The target is a DUF1330 domain-containing protein from Rhodobacterales.

Target sequence: MPKGYWIAHVDVKDSKGYEDYRNAIAAPLSKFGAKFLIRGGSQEVPEGSCKARTVLIEFPNLTAAKLCYESHEYQEAKTIRNKYSVADVIIVEGH

Starting antibody Fv, with VH and VL each numbered sequentially: VH: QVQLQQSGAELVRPGTSVKVSCKASGYTFTGYFMQWIKQRPGQGLEWIGVILSKNGLSDYNANFKGKATLTADKSSSIVYMQLSSLTSDDSAVYFCARDGPKGVDVIDYWGQGTTLTVSS VL: DVVMTQTPLSLPVSLGDQASISCSSSQSLLKFGGIELLHWYLQKPGQSPKLLIYKVSNLFSGVPDRFSGSGSGTYFTLKISRVEAEDLGVYFCSQSTHPPQTFGGGTKLEIK

Backbone model:
């Protein structure tokens, strides 16, 4: 069964406030079997442009990734993320 | 008041299918997950799966994949669970249960239960 | 799947006694910075389960303060400081730190 992924590109405006978002997502990520594969590691952008921080989260399947995003608990955490950062978030099925 | 009203008891033969309903009221139906949980007599609780009422996306315990199918009708605020290829091991009480605002899998309201008896 | 083991299976008490129920997990329930998704339910005879305690130690709305929850890692405890008749029934713990959600086998709190 193909895995599901969140790919996020994020510009953090307030790193202290963004930490509240990181704490708030722990429960829904845990419930849906999330695993961080990339969490703000060093990056280069040889072509095009993207935001400064990349996050890659793997889920057991695409449905789990979607359910996590749409959970009430994650949607509340998203309001915190929107206050302290600007993000592009992609939910995609793996190979 | 949050209420989950389940359909009545079922007595069915092996090899058939059954569809159990759970009517929700007293909250914004599309805003919450609905869980389904199995309880056999004298035994513990077993998680079957979850459905997002908004769009019908569902995920299942591996033990119930191919056995249980969850659907939702948001116009009537009803969630359904269909159990297929019934055997005596499927005889149990089945609960629908809502995830509450305190977190995922923090189940704050349960239906009254639907007893399923599978006998030949 | 994470196996949740409850002890004891049956707990006979007199009204007014303290009661203590244990729940252990086959894996640590600490994940993502120490969040522990361990919950307690009470099922009275002929009824559906009802939430008592969520996330280890948080009392659900309307639950009396004679109930308390504690623990960490793989070992968790629910305590009742003074048992009342309305507390009788079967107590279940559950975990959702590691999918799928799993439940303990239950502890029956009953009168001696």
């Amino acid at each position: 069964m193909p895995k599901g992924y969140w790919i996020a590109h994020v510009d953090v405006k307030d790193s202290k406030g963004y930490e509240d978002y990181r704490n708030a997502i722990a429960a829904p990520l845990s419930k849906f079997g999330a695993k961080f594969l990339i969490r703000g590691g060093s990056q280069e952008v040889p072509e095009g442009s993207c935001k400064a921080r990349t996050v890659l989260i793997e889920f057991p399947n695409l449905t789990a990734a979607k359910l996590c995003y749409e959970s009430h608990e994650y949607q509340e955490a998203k309001t915190i993320r929107n206050k302290y950062s600007v993000a592009d978030v992609i939910i995609v099925e793996g190979h | 008041q949050v209420q989950l009203q389940q359909s009545g008891a079922e007595l069915v033969r092996p090899g058939t299918s059954v569809k159990v309903s759970c009517k929700a009221s007293g909250y914004t139906f599309t805003g919450y997950f609905m869980q389904w949980i199995k309880q056999r007599p004298g035994q513990g609780l077993e998680w079957i799966g979850v459905i997002l009422s908004k769009n019908g996306l569902s995920d299942y315990n591996a033990n119930f994949k191919g056995k249980a199918t969850l659907t939702a009708d948001k116009s009537s605020s009803i969630v359904y669970m269909q159990l297929s290829s019934l055997t005596s091991d499927d005889s149990a009480v089945y609960f629908c249960a809502r995830d509450g605002p305190k977190g995922v899998d923090v189940i704050d309201y349960w239906g009254q239960g639907t007893t399923l008896t599978v006998s030949s | 799947d994470v196996v949740m083991t409850q002890t004891p299976l049956s707990l006979p008490v007199s009204l007014g006694d303290q009661a203590s129920i244990s729940c252990s997990s086959s894996q640590s329930l600490l994940k993502f910075g120490g969040i522990e998704l361990l919950h307690w339910y009470l099922q009275k005879p002929g009824q559906s389960p009802k939430l008592l305690i969520y996330k280890v130690s948080n009392l659900f709305s309307g639950v009396p303060d004679r109930f308390s929850g504690s623990g960490s890692g793989t070992y968790f405890t629910l305590k009742i400081s003074r048992v009342e008749a309305e507390d009788l029934g079967v107590y279940f713990c559950s975990q959702s730190t590691h999918p799928p959600q799993t439940f303990g086998g239950g502890t029956k709190l009953e009168i001696k």

All structures and effects described here come from a structure prediction model, and real binding may differ.

## Mutant 1

With the starting design as the reference, what happens when VH D59E lengthens an acid in CDR-H2 and VL F32V shrinks a side chain in CDR-L1?

The mutant is expected to be a much weaker binder. In the reference, VL F32 lies against target A26, L29, S30, A34 and F36, while VH D59 only grazes target N61, T63 and L67. The mutant has no reliable pose, so the loss cannot be traced to either swap.

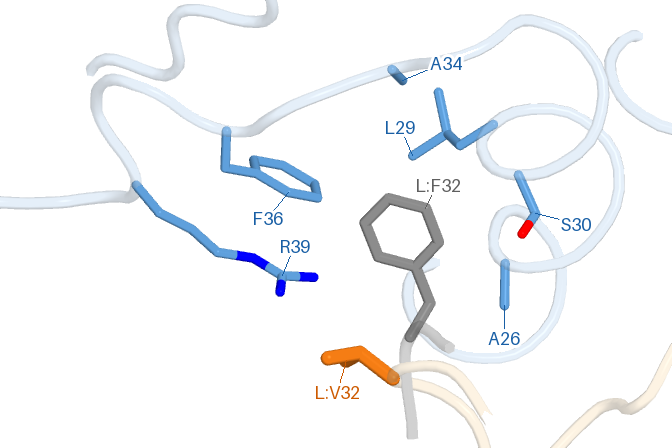
VL F32V laid onto the reference pose near target A26, L29, S30, A34 and F36, with the old side chain gray, the new one orange and target residues blue. Dashes in these pictures mark polar contacts in a single prediction; only those that persist from model to model count as bonds in the text.

## Mutant 2

How does the design respond to VH L57I in CDR-H2, VL F32G in CDR-L1 and VL S96D in CDR-L3?

This is expected to be a much stronger binder, and it becomes the reference with all three swaps. VH I57 adds target T63 to the leucine's contacts with K66 and L67. Where serine hardly reached the target, VL D96 forms a salt bridge with target K31, and VH D99 now does too.

Surrounding that lysine with acids plausibly helps, though no swap is tested alone. The gain comes even as VL G32 gives up nearly all the ring's contacts and VH V104 loses its hold on target K31, F32 and E73.

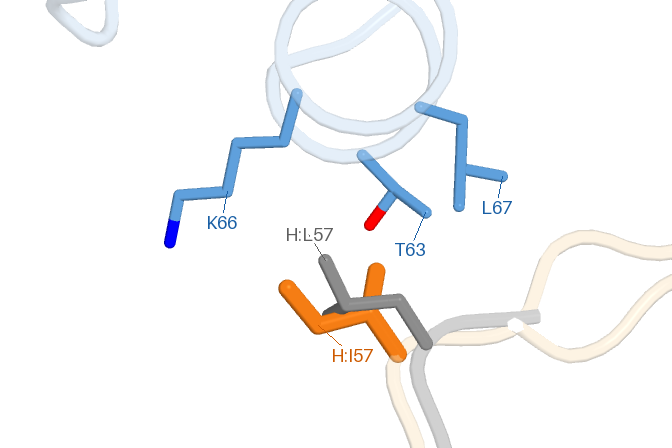
VH L57I beside target T63, K66 and L67.

## Mutant 3

What if CDR-H1 takes a polar ring, VH F33H, and CDR-H3 a nonpolar one, VH D105F?

A much weaker binder is expected. VH H33 hydrogen bonds to the backbone of target L67 and touches E70, but leaves target F32 and S71. VH D105 hydrogen bonded to the backbone of target H72 and E73, which a phenyl ring cannot do, and the new ring rests on target A27, P28, K31 and F32. The salt bridge from VL D96 also disappears, so the added packing seems a poor trade for these polar contacts.

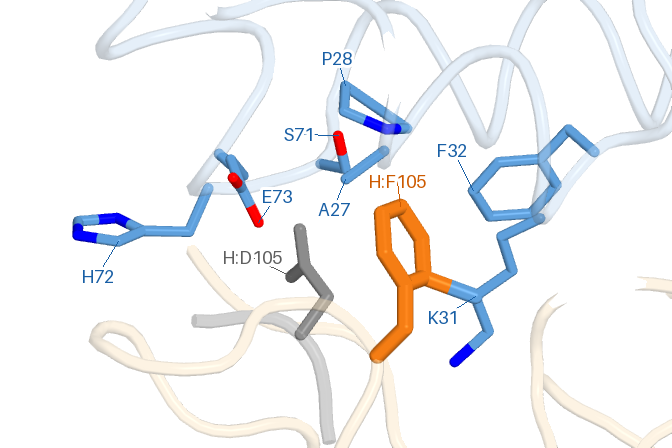
VH D105F with target A27, P28, K31, F32, H72 and E73.

## Mutant 4

How does VH D105F fare alongside VH G31S in CDR-H1 and VL K31M in CDR-L1?

The combination is expected to bind much more weakly, and no dependable pose emerges. In the reference, the backbone of VH G31 hydrogen bonds to target H72, and VL K31 only brushes target S30 and A34. Two swaps thus affect residues holding target H72, a possible source of the trouble.

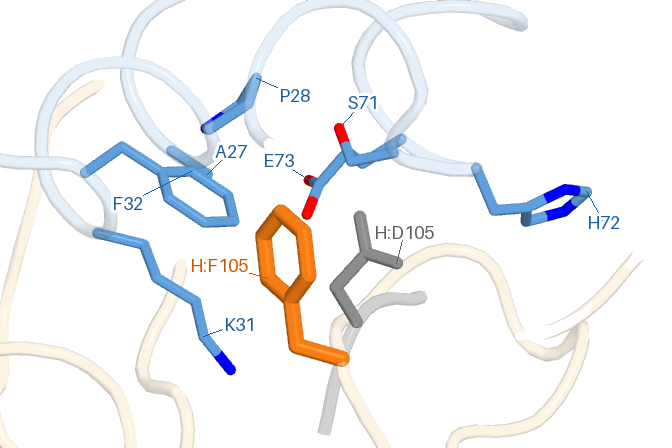
VH D105F with target K31, S71, H72 and E73.

## Mutant 5

What comes of making CDR-L3 more hydrophobic with VL D96M and VL P99F?

The result is expected to be a much weaker binder, with no settled pose. Methionine cannot replace the salt bridge from VL D96 to target K31. VL P99 fits against target K31, F32 and G33, where a larger ring may crowd the interface or reshape the loop.

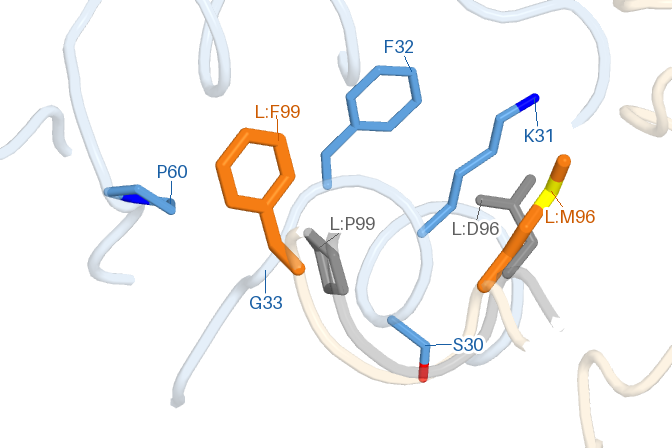
VL P99F and VL D96M near target S30, K31, F32 and G33.

## Mutant 6

What about VH F33H together with VH N55S in CDR-H2 and VL D96A?

Here too a much weaker binder is expected, and the model cannot place it reliably. VH N55 has no consistent target contact in the reference. Likelier causes are the lost charge at VL D96 and the altered ring at VH F33, which lay against target F32, L67 and S71.

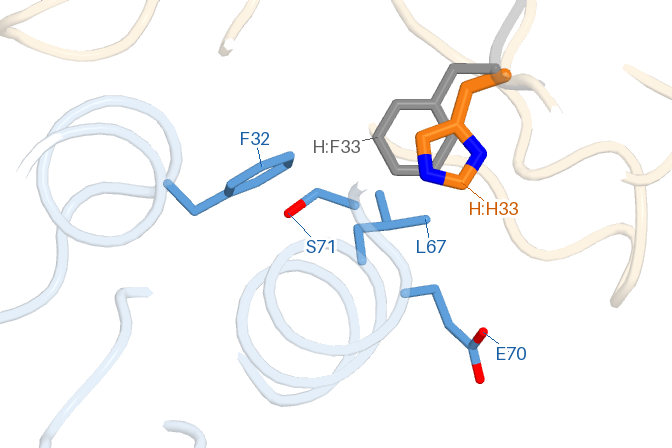
VH F33H laid onto the reference pose near target F32, L67, E70 and S71.

## Mutant 7

What follows when VH L52S puts a hydroxyl in CDR-H2 and VL G32F returns the ring to CDR-L1?

The pair is expected to make a stronger binder, and both swaps pass into the new reference. VH L52 merely leaned on target E70, whereas serine hydrogen bonds to it, as VH N55 now does. VL F32 again covers target A26, L29, S30, A34 and F36.

Donors suit a carboxylate, and a ring suits a mostly nonpolar patch, so either swap could contribute. The gain comes despite losing a salt bridge from VH K54 to target E70 and a backbone hydrogen bond from VL T97 to target S30.

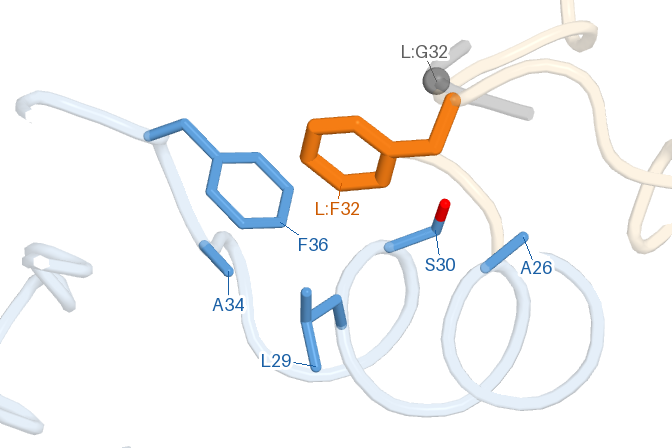
VL G32F against target A26, L29, S30, A34 and F36.

## Mutant 8

How do VH V104I and VH D105S in CDR-H3 combine with VL K31F?

Together they are expected to give a much weaker binder. VH I104 loses even the valine's faint contact. VH S105 holds only target E73, where aspartate also engaged K31 and H72. VL F31 packs against target A26, L29 and S30 but gives up the lysine's hydrogen bond to the backbone of target A34. Neighboring VL F32 leaves target S30 and A34, suggesting that the two rings compete for one patch.

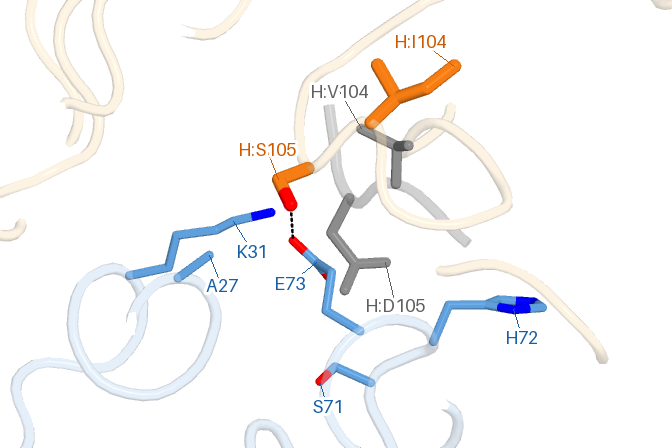
VH D105S and VH V104I near target K31, S71, H72 and E73.

## Mutant 9

Where does the design stand with VH Y32F in CDR-H1, VH I57L and VH D105F?

It is expected to be a weaker binder. VH F32 still touches target H72 without the tyrosine's hydroxyl, while VH L57 loses target T63. The biggest change in contacts is at VH F105, which only rests on target E73, with none of the aspartate's hydrogen bonds.

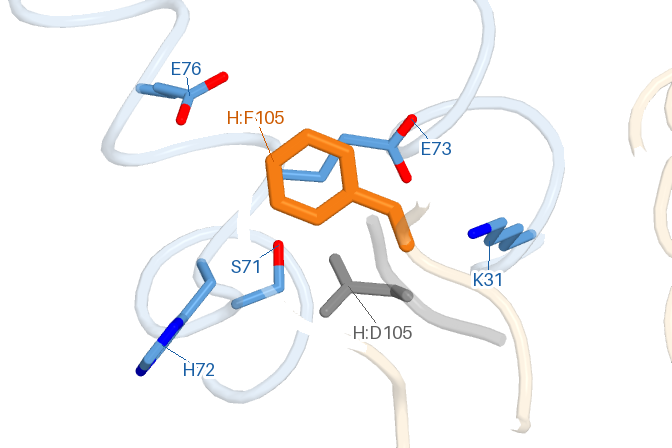
VH D105F with target K31, H72, E73 and E76.

## Mutant 10

And if VH Y32F and VH D105F are made while VH I57 stays?

Now a much weaker binder than the reference is expected. VH F32 slips off target H72, and VH F105 lies against target P28, K31, S71 and E73 without hydrogen bonding. VL P99 also loses target F32. The contacts do not make clear why keeping isoleucine should deepen the loss seen in mutant 9.

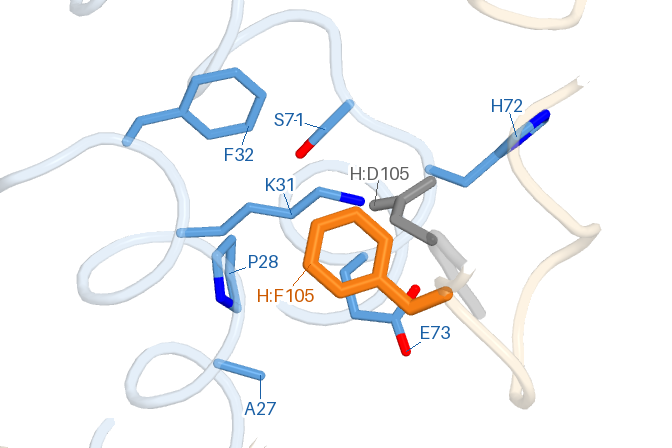
VH D105F with target P28, K31, S71, H72 and E73.

## Mutant 11

What happens when two rings become small polar groups, VH F33N and VL F32S, alongside VH V106L in CDR-H3?

The model expects a much weaker binder and finds no trustworthy pose. VH V106 only skimmed target K31, but VH F33 covered target L67, E70 and S71, and VL F32 covered the patch around target L29. Removing both rings may cost too much packing, although mutant 2 managed without the VL ring.

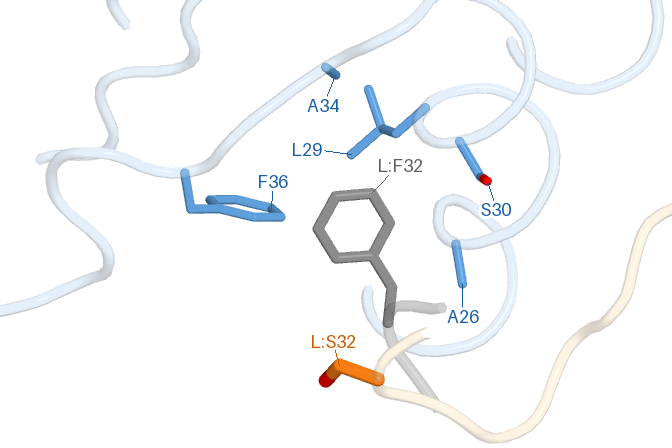
VL F32S near target A26, L29, S30, A34 and F36.

## Mutant 12

What is the effect of neutralizing an acid in CDR-H3 with VH D99N while adding a lysine to CDR-L1 with VL G34K?

This mutant is expected to bind much more weakly. Asparagine is about the size of aspartate, yet the salt bridge to target K31 goes and no lasting contact replaces it. VH D105 also stops packing against that lysine. VL K34 reaches target N23 where glycine just brushed A26, apparently too little to compensate.

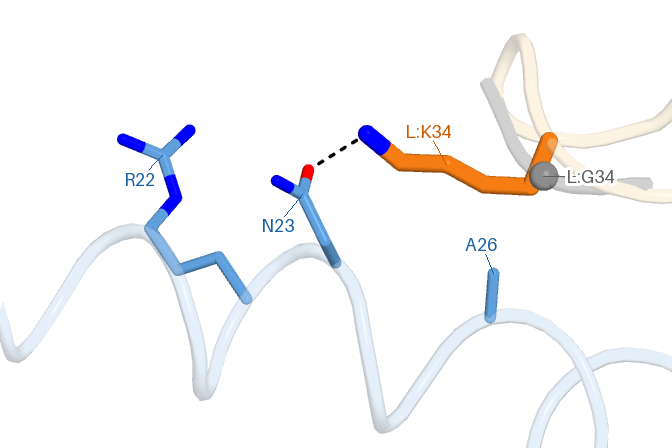
VL G34K near target R22, N23 and A26.

## Mutant 13

How does VH D99N do in different company, with VH Y32L and, in CDR-L1, VL L37H?

Again the expectation is a much weaker binder. VH L32 keeps the contact with target H72, and VL H37 keeps those with target A27 and K31. VH N99, however, lets go of target K31, and VH D105 loosens from both K31 and H72. The recurring pattern suggests that the charge at VH D99 helps seat CDR-H3.

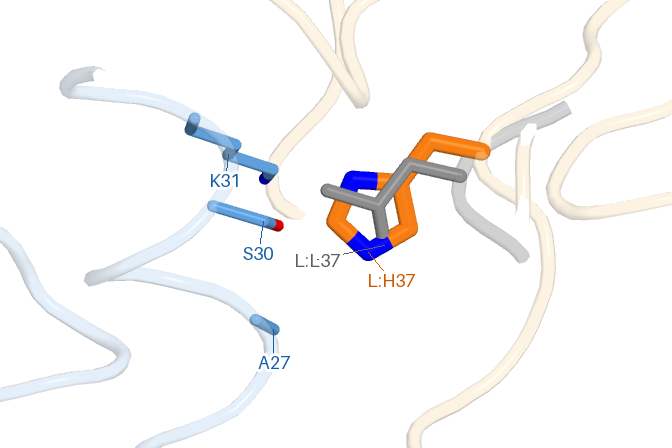
VL L37H beside target A27, S30 and K31.

## Mutant 14

What if both swaps fall in CDR-H3, VH P101A and VH D105F?

A weaker binder is expected. Alanine loses the proline's slight touch on target H72. VH F105 keeps the backbone hydrogen bond to target K31 and packs against H72, E73 and E76, but its side chain makes no hydrogen bonds. Both salt bridges to target K31 vanish, so the disturbance seems to spread beyond the swapped residues.

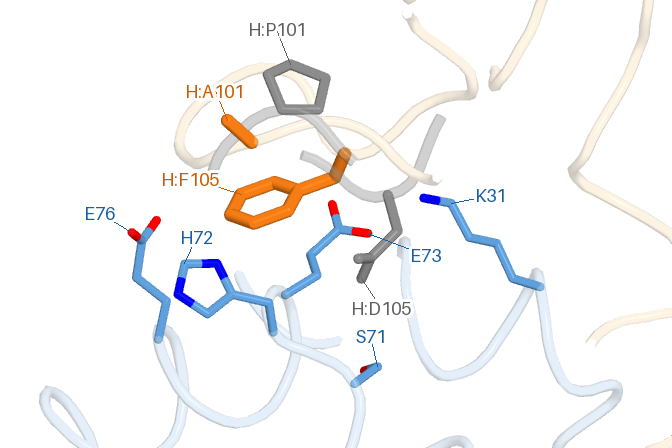
VH D105F and VH P101A near target K31, H72, E73 and E76.

## Mutant 15

How do three larger side chains fare: VH G31H in CDR-H1, VH S58N in CDR-H2 and VL G34M in CDR-L1?

They are expected to yield a weaker binder. VH H31 preserves the backbone hydrogen bond to target H72, and VH N58, like serine, hardly meets target T63 and L67. VL M34 and VL I35 gain packing around target A26, while VL F32 loses target A34. These contacts do not explain the decline, though replacing two glycines may strain the loops.

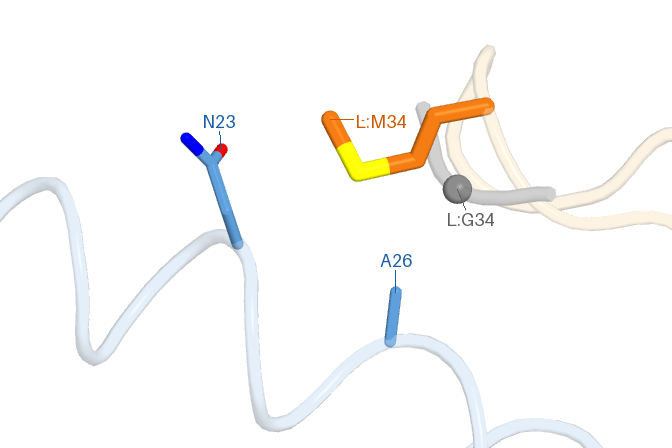
VL G34M beside target N23 and A26.

## Mutant 16

What do VH I57L and VH D105F do when VH Y32 is left alone?

Like mutant 9, this is expected to be a weaker binder than the reference, so the tyrosine does not rescue the pair. VH L57 again misses target T63. VH F105 touches target P28, K31, S71 and E73 and keeps its backbone bond to K31. The missing hydrogen bonds to target H72 and E73 are a plausible cost.

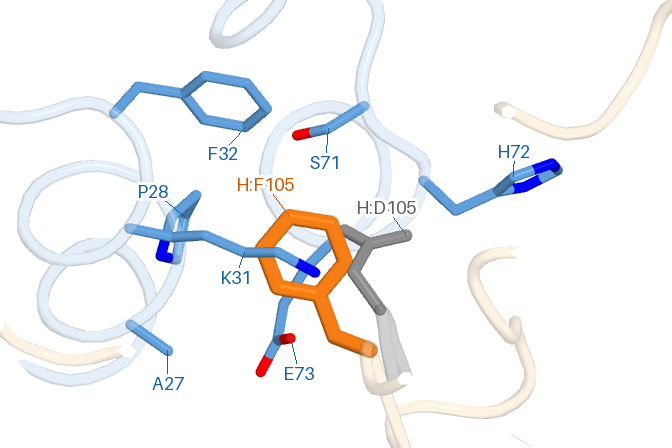
VH D105F with target P28, K31, S71, H72 and E73.

## Mutant 17

What results from VH D59V in CDR-H2 and VH G100N in CDR-H3?

The mutant is expected to be a much weaker binder, and its pose is uncertain. Valine cannot make the hydrogen bond from VH D59 to target N61. VH G100 lies just within reach of target H72, and a side chain there might distort the loop. Either swap could be responsible.

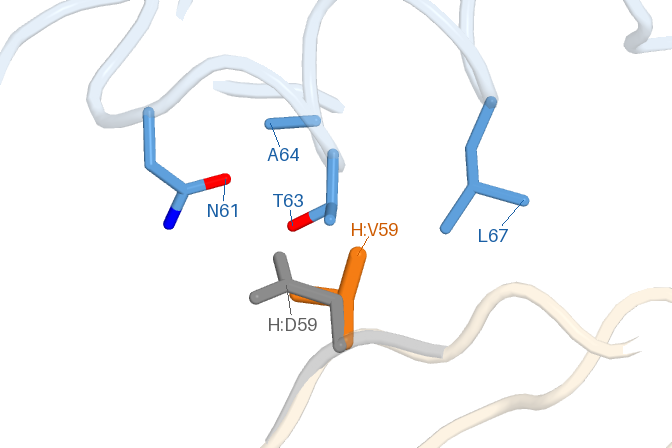
VH D59V laid onto the reference pose near target N61, T63, A64 and L67.

## What this target wants

Mutant 7 is the best design overall. It has a confidently modelled interface and is expected to be a much stronger binder than the starting design. It differs by VH L52S, VH L57I and VL S96D, with VL F32 removed and then restored.

Final sequence: VH: QVQLQQSGAELVRPGTSVKVSCKASGYTFTGYFMQWIKQRPGQGLEWIGVISSKNGISDYNANFKGKATLTADKSSSIVYMQLSSLTSDDSAVYFCARDGPKGVDVIDYWGQGTTLTVSS VL: DVVMTQTPLSLPVSLGDQASISCSSSQSLLKFGGIELLHWYLQKPGQSPKLLIYKVSNLFSGVPDRFSGSGSGTYFTLKISRVEAEDLGVYFCSQDTHPPQTFGGGTKLEIK

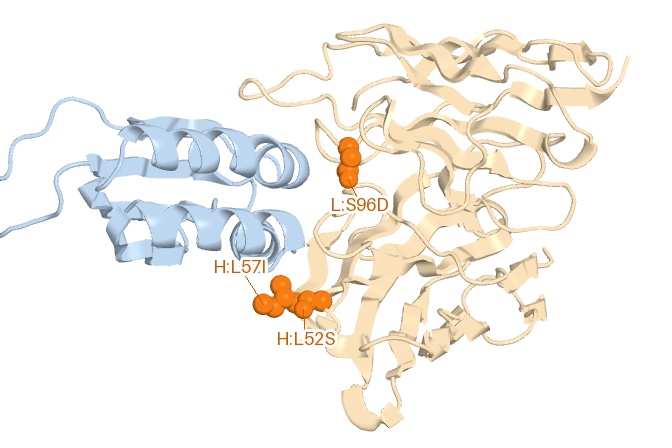
The whole final complex, with the target pale blue, the binder pale orange and side chains that differ from the start as orange spheres.

The predictions favor two acids, VH D99 and VL D96, around target K31. They also favor aspartate at VH 105, which hydrogen bonds to target H72 and E73 despite the like charge on E73, itself paired with VL K55. Small hydrogen bonding groups fit elsewhere: VH S52 and VH N55 at target E70, and VH D59 at target N61.

Nonpolar side chains supply the packing, with VH F33 and VH I57 on the helical surface around target L67, and compact VL P99 against target K31, F32 and G33. VL F32 suits the patch from target A26 to F36, though it is not indispensable.

Since swaps always come in groups, the warnings are inferences. The predictions argue against removing the acids at target K31, replacing VH D105, VH D59 or VH F33, and enlarging the loop glycines. Above all, they disfavor trading salt bridges and hydrogen bonds for extra hydrophobic bulk.